How does a small helical binder grip a surface made mostly of loops, where exposed backbone and greasy patches lie among charged side chains? That is the problem posed by this site on serine acetyltransferase from Bacteroidota. All structures and binding outcomes here are computational estimates, and none has been measured.

Target: MNLKSYIKLDRMDYYPKFSKGFLVDFLLKTEQYWLRRFVKTLRKEEYYTFHNPNKILKYYYQRRKNILGRQLGFFIPAGCFGPGLKIYHYGSIIVNPKSKIGKNCTIHGNCCIGSKGILPDDSPIIGDNVDIGQGAQILGGITIADGVRIGAGSIVTKSVFEENVTIVGVPAKIISKNK

Starting binder: SIFKFFSLLSEEDQELFRRFLRKKLDKAPKKGPHYYIFYSKEEAKKVIKEFIKKYGKGKGLDESEVKALLKE

Folding the sequences together gives this model.
């Protein structure tokens, strides 16, 4: 898989390059422009870390990712999110390096995916097609099944093994099956 | 799927399987993001079979439910 193919796996491309929408986003420096640049940079770091190892380019893109991340409120290490990532908004998104999230994740702002900060220190394993609502906090050595939708502001500290359910609340609990 | 297999396990065995998965995920990054363990039915079945071979004796697993899962 080449670099161009790798960076196109995500769901951040709204417009063809050099289309009117693309140019408007570039000229106005819209939220979509910055989010797209961050995810693209993250995937370039991953490409030169995992797919075509090159330490110079790895650290070059890691530095660029860190600069963009500081501006957007993102701490998202390489290798945490599978392909097809969609980030809706700026806002703090903090992800522990041990966290593993499957493909086609949708995530909103003000989210944390990480450890509880106590020993034993472990981080979430999250499946495919998970939707992480604004302000959701997913903490500890827990497992979240495919297709789970996590409601805004939810605190998730227990595993959810049932696929395609919606969880909400503090602490988060299953409230319905998705359809 | 891996998550349906979790539903067949006791709470103690769910934690054991989670730690088993964690070890595999931690070893997988040599060739890029290791999310493929969740993409492939074949990889999921392989992981489940390996877990059962290593830890499955005496766990009270419903063999027909496990067999049905592995045929999916």
């Amino acid at each position: 898989m080449n670099l161009k193919s790798y960076i196109k796996l995500d769901r951040m491309d709204y417009y063809p390059k050099f289309s009117k929408g693309f140019l408007v986003d570039f000229l106005l420096k819209t939220e979509q422009y910055w989010l797209r640049r961050f995810v693209k940079t993250l995937r370039k770091e991953e490409y030169y870390t995992f797919h075509n190892p090159n330490k110079i380019l790895k650290y070059y893109y890691q530095r660029r990712k860190n600069i963009l991340g500081r501006q957007l409120g993102f701490f998202i290490p390489a290798g945490c999110f599978g392909p097809g990532l969609k980030i809706y908004h700026y806002g703090s998104i903090i992800v522990n390096p041990k966290s593993k999230i499957g493909k086609n994740c949708t995530i909103h702002g003000n989210c944390c995916i990480g450890s509880k900060g106590i020993l034993p220190d472990d981080s979430p394993i999250i499946g495919d097609n998970v939707d992480i609502g604004q302000g959701a906090q997913i903490l500890g050595g827990i497992t979240i099944a495919d297709g789970v939708r996590i409601g805004a502001g939810s605190i998730v500290t227990k595993s959810v093994f049932e696929e395609n359910v919606t969880i909400v609340g503090v602490p988060a609990k299953i409230i319905s099956k998705n359809k | 799927s891996i998550f349906k297999f979790f539903s067949l396990l006791s709470e103690e065995d769910q934690e054991l399987f989670r730690r088993f998965l964690r070890k595999k995920l931690d070893k997988a990054p040599k060739k890029g993001p290791h999310y493929y363990i969740f993409y492939s039915k074949e990889e999921a079945k392989k992981v489940i079979k390996e877990f059962i071979k290593k830890y499955g004796k005496g766990k009270g697993l419903d063999e027909s439910e496990v067999k049905a899962l592995l045929k999916e």

Each round makes replacements in the template, the best binder so far, and is judged against it.

Does p.Arg22Gln/p.Tyr39Phe damage the interface? Binder Arg22 salt-bridges target Asp122 and hydrogen-bonds to the backbone of Lys98 and Ser123. Binder Tyr39 rests on target Lys103 and Asp128.

Result: No, binding is predicted to hold, and the template stays. Gln22 keeps only the Lys98 bond and Phe39 loses contact, but the pose shifts and binder Arg19 pairs with target Asp122, perhaps compensating.

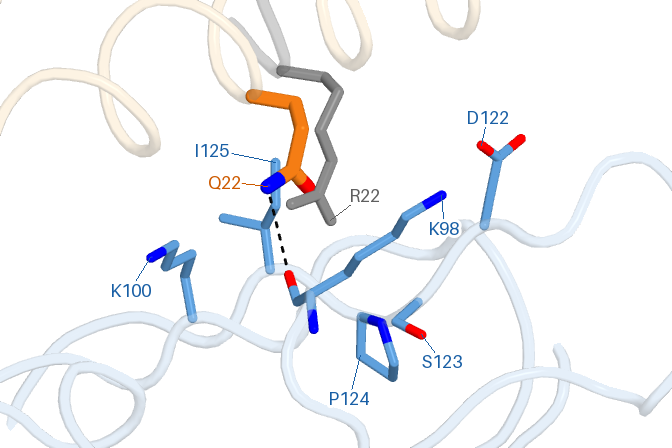
p.Arg22Gln near Lys98, Asp122 and Ser123, with the old side chain gray, the new one orange and target residues blue. Each close-up shows one of several predicted models, with close polar atoms joined by dashes; the description keeps to bonds found in a majority of the models.

What does p.Phe3Ala/p.Lys31Leu mean for binding? Binder Phe3, in the first helix, covers target Gly127 and Thr143 through Asp146, while binder Lys31 grazes target His51.

Result: Reduced binding is predicted, so neither is kept. In a shifted pose, Ala3 touches only target Ala145 and Phe161, and Leu31 meets target Tyr6. A methyl probably cannot cover what the ring did.

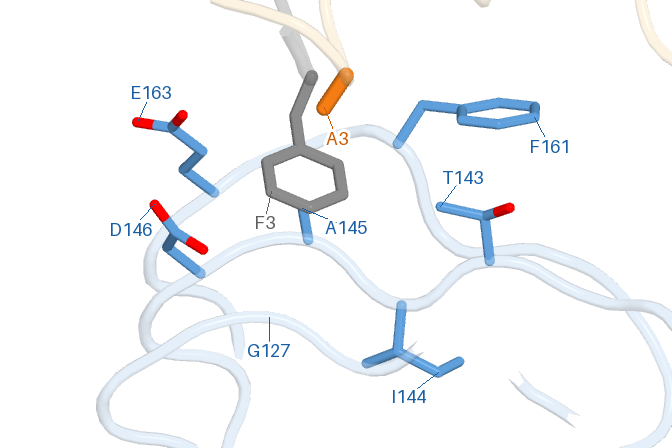
p.Phe3Ala near target Thr143, Ala145 and Phe161.

Does binding get worse or better with p.Phe3Arg/p.Lys4Arg? Binder Phe3 covers that same patch, and neighbouring Lys4 has no lasting contact.

Result: Far worse, the prediction suggests, and both are dropped. No reliable pose emerges, though charge plausibly suits a ring's packing site poorly.

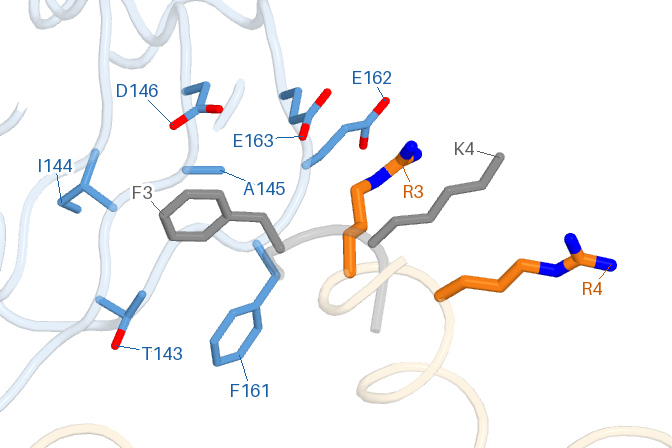
p.Phe3Arg/p.Lys4Arg near target Thr143, Asp146 and Phe161.

Would p.Arg18His/p.Pro29Gln help or hurt? In the binder's second helix, Arg18 pairs with target Asp122 and contacts Gly141 and Ile142, while Pro29 touches nothing steadily.

Result: Help, as modelled, and this becomes the template. His18 hydrogen-bonds to target Thr143 and the Ser123 backbone, and packs against Pro124 and Ile125. Gln29 lies on target Phe50 and bonds to Lys100 and the Gly79 backbone. Binder Asp26 also pairs with target Lys100. Both replacements seem to satisfy polar groups while adding packing, so the credit cannot be divided.

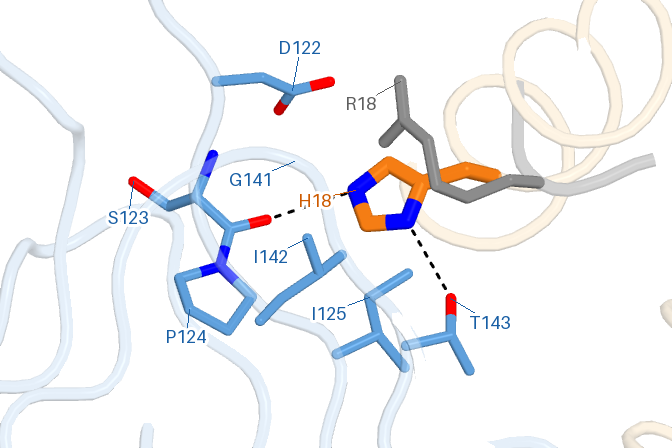
p.Arg18His near target Ser123, Ile125 and Thr143.

Is the interface harmed by p.Lys30Arg/p.Tyr35Phe? Binder Lys30 brushes target Phe50, and Tyr35, in the third helix, leans on target Tyr6 and Gly82.

Result: No, predicted binding is about level, and the template stands. Arg30 still only brushes the target and Phe35 loses contact, suggesting the tyrosine contributes little.

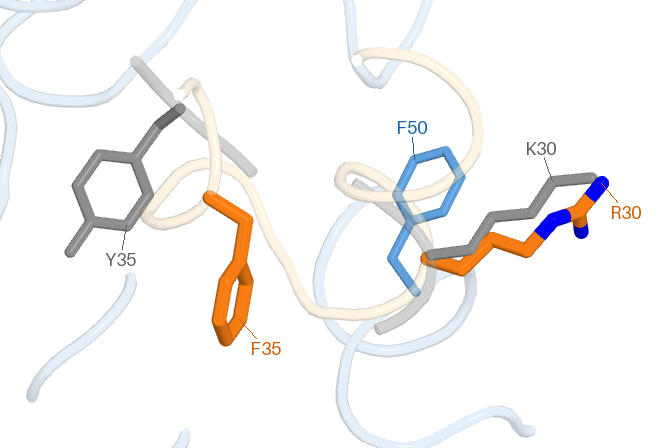
p.Lys30Arg/p.Tyr35Phe with target Phe50, the old binder overlaid on the new pose.

What is the consequence of p.Leu21Lys/p.Tyr36Gly? Binder Leu21 sits against target Ile125, and binder Tyr36 against target Pro83 and Lys103.

Result: Greatly reduced binding is expected, and both are discarded. Neither new residue holds a contact. Lysine brings charge to a greasy spot, and glycine removes a ring and may loosen the helix; either could be responsible.

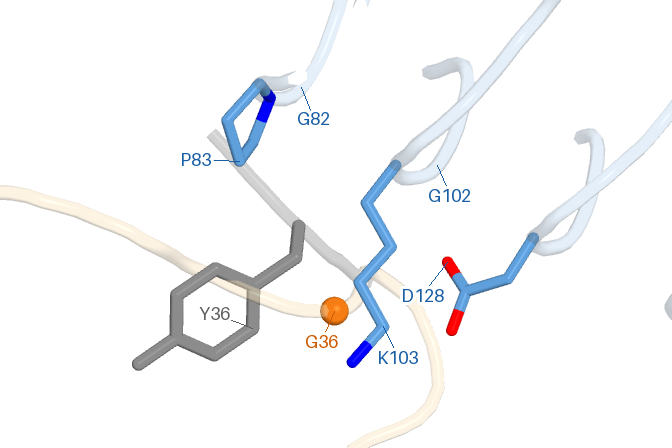
p.Tyr36Gly near target Pro83 and Lys103.

Is binding better or worse with p.Leu25Ala/p.His34Val? Binder Leu25 spans target Lys100 and Ile125, while loop residue His34 touches target Tyr6.

Result: Worse, by prediction, so the template remains. Ala25 reaches only target Lys100, and Val34 moves to target Gly79. Lost nonpolar cover on Ile125 is a plausible cause.

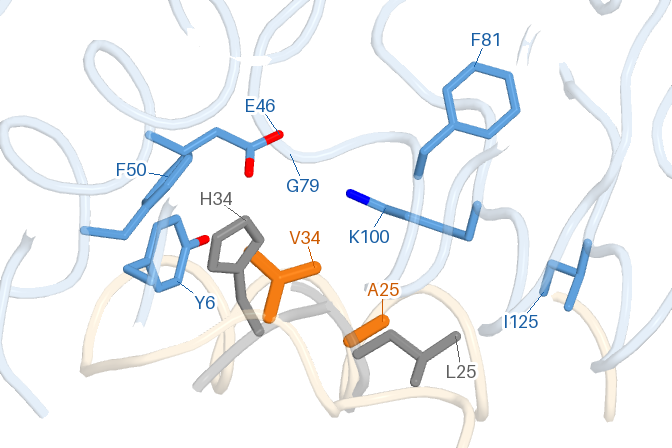
p.Leu25Ala/p.His34Val near target Tyr6, Gly79, Lys100 and Ile125.

Does p.Leu25Met/p.Tyr35His/p.Tyr39Phe help or hurt? Binder Leu25 spans target Lys100 and Ile125, binder Tyr35 meets target Tyr6 and Gly82, and binder Tyr39 now lacks a steady partner.

Result: It is predicted to help, and all three enter the template. Met25 keeps both contacts. His35 hydrogen-bonds to the target backbone at Cys80 and Ile101, and Phe39 settles on target Gly102 and Ile125 through Asp128. Phe39 found no such seat in the first round, so its fit probably depends on the surrounding residues.

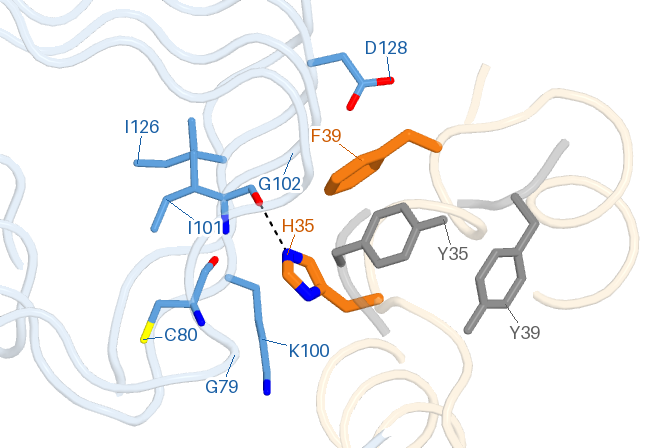
p.Tyr35His/p.Tyr39Phe near target Cys80, Ile101 and Gly102, the old binder overlaid on the new pose.

Does p.Pro33Gly/p.Lys71Asn weaken the interaction? Neither the binder's loop residue Pro33 nor its C-terminal Lys71 steadily touches the target.

Result: No, binding is predicted to benefit, and both join the template. Gly33 just skims target His51 and Asn71 makes no contact. The contacts do not explain the gain, though a more flexible loop might.

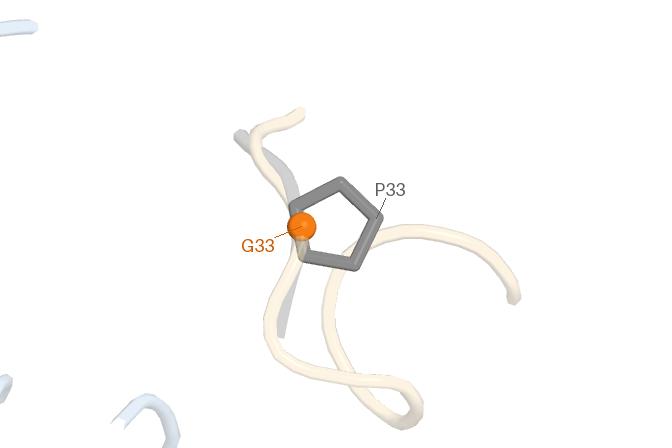
p.Pro33Gly, with no target residue near enough to draw.

How does p.Gln14Trp/p.Tyr36Lys affect binding? Binder Gln14 lies against target Phe161, and binder Tyr36 against target Gly82, Pro83 and Lys103.

Result: Predicted binding falls sharply, and neither is retained. The pose is too uncertain to read. Tryptophan might crowd its site, or the new lysine might repel target Lys103.

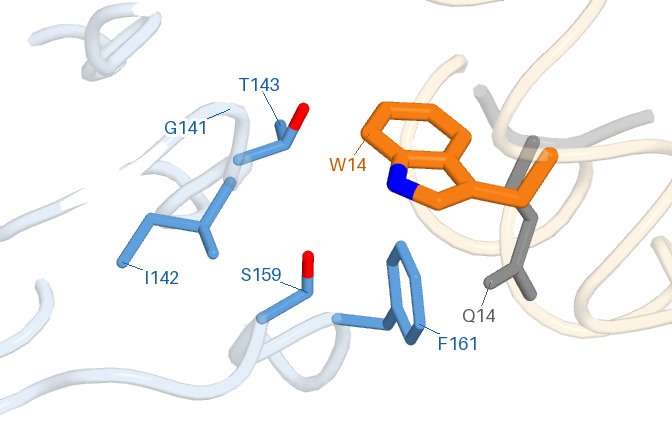
p.Gln14Trp near target Thr143 and Phe161.

For better or worse, what does p.Phe3Tyr/p.Glu12Lys do? Binder Phe3 covers target Gly127, Thr143 through Asp146, and Phe161. Binder Glu12 has no regular partner.

Result: Most likely neither, going by the model, so the template is unchanged. Tyr3 hydrogen-bonds to target Asp146 but leaves Gly127 and Ile144, and Lys12 stays free. Retaining a ring apparently preserves enough packing.

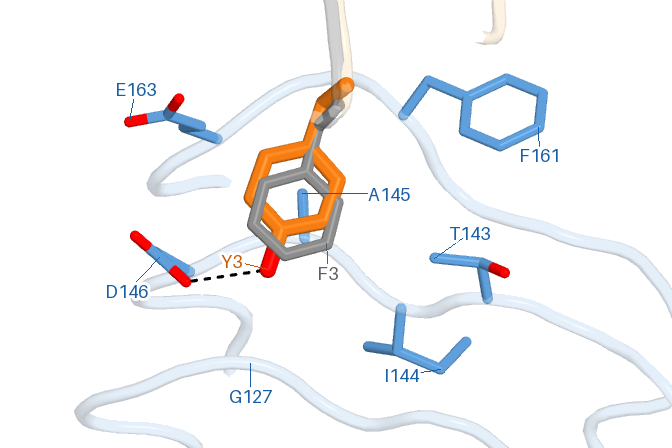
p.Phe3Tyr near target Ala145, Asp146 and Phe161.

Would the interaction be helped or hurt by p.Gly32Ala/p.Phe39Met? The backbone of binder Gly32 hydrogen-bonds to target His51, and binder Phe39 lies over target Gly102 and Ile125 through Asp128.

Result: Hurt, as computed, and both are set aside. Both positions lose contact, although binder Gly33 takes over the His51 bond. A flat ring may suit this glycine-rich surface better than a flexible chain.

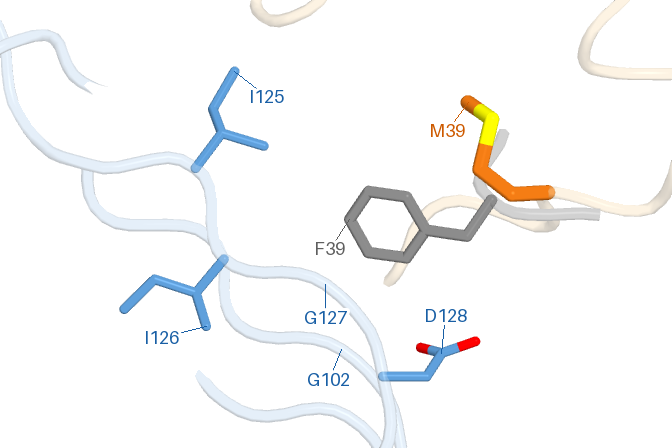
p.Phe39Met near target Gly102, Ile125 and Gly127.

Does the interface suffer with p.Phe6Trp/p.Arg22His/p.Gln29Arg? Binder Phe6 touches target Thr143 and Phe161. Binder Arg22 bonds to the target backbone at Lys98 and Ser123, and binder Gln29 to target Gly79 and Lys100.

Result: Yes, predicted binding suffers badly, and none is kept. Trp6 and His22 preserve those contacts and add target Ile125, but Arg29 trades its bond to target Lys100 for a close like charge. Repulsion is a reasonable suspect, though it is not tested alone.

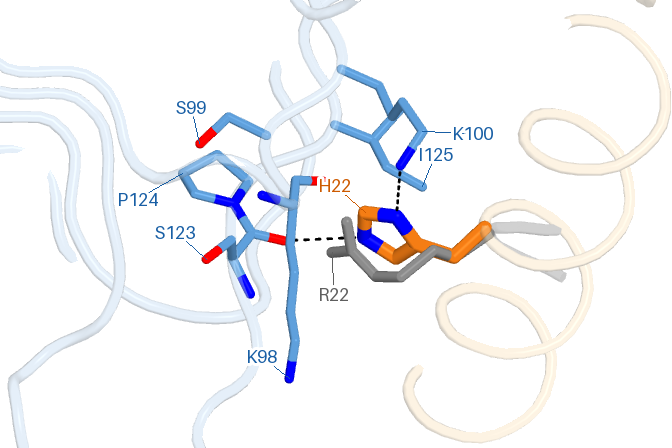
p.Arg22His near target Lys98, Lys100 and Ser123.

What follows from p.Leu21Lys/p.Met25Leu/p.Gly32Val? Binder Leu21 and Met25 share target Ile125, Met25 also meets target Lys100, and binder Gly32 bonds to target His51.

Result: Much weaker binding is predicted, and the template stays. Lys21 and Leu25 keep their contacts, but Val32 loses its bond. Leucine served at 25 earlier, so charge beside target Ile125 or a bulkier loop is the likelier cause.

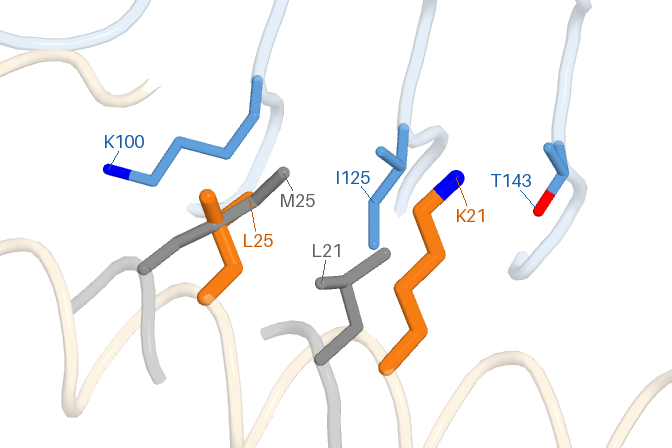
p.Leu21Lys/p.Met25Leu near target Lys100 and Ile125.

Does binding improve or decline with p.Ser1Arg/p.Gln14Leu? Binder Ser1 hydrogen-bonds to target Glu163, and binder Gln14 lies against target Phe161.

Result: It is expected to decline steeply, and both are rejected. With no trustworthy pose, contacts cannot say why.

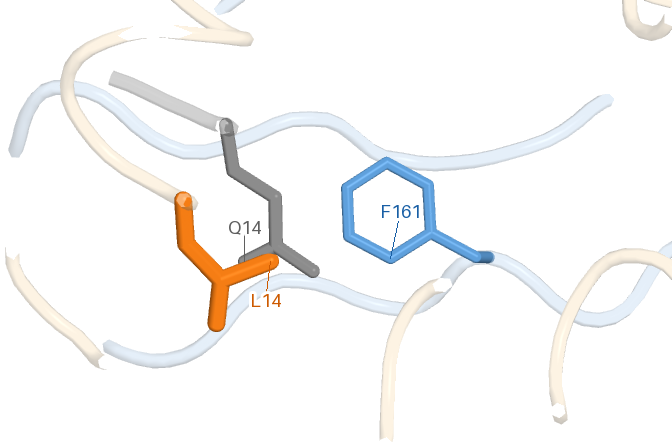
p.Gln14Leu near target Phe161.

The best design overall carries p.Arg18His/p.Leu25Met/p.Pro29Gln/p.Pro33Gly/p.Tyr35His/p.Tyr39Phe/p.Lys71Asn. It is predicted to bind far better than the starting binder, with a confidently modelled interface.

Final binder: SIFKFFSLLSEEDQELFHRFLRKKMDKAQKKGGHHYIFFSKEEAKKVIKEFIKKYGKGKGLDESEVKALLNE

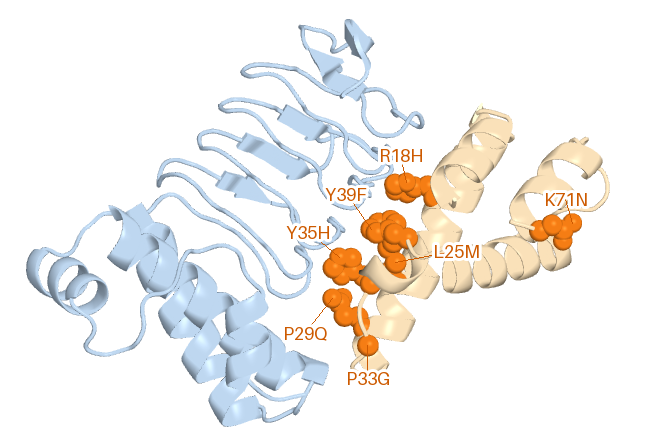
The final complex, with the target pale blue, the binder pale orange and side chains that differ from the start as orange spheres.

So what does this target want? The predictions favor aromatic rings at binder positions 3 and 6 for the patch around target Thr143 and Phe161, at 36 against target Pro83, and at 39 over target Gly102 and Gly127. They favor sizeable nonpolar side chains at binder 21 and 25 to cover target Ile125. Binder His18, Gln29 and His35 supply hydrogen bonds to exposed target backbone, as does Arg22, which appears more replaceable. Binder Asp26 complements target Lys100, and glycines suit the binder loop at 32 and 33.

Although each was tried alongside other replacements, the predictions argue against shrinking binder positions 3, 25 or 36, putting positive charge at 3, 21, 29 or 36, enlarging Gly32, or exchanging Gln14 for a large hydrophobic residue.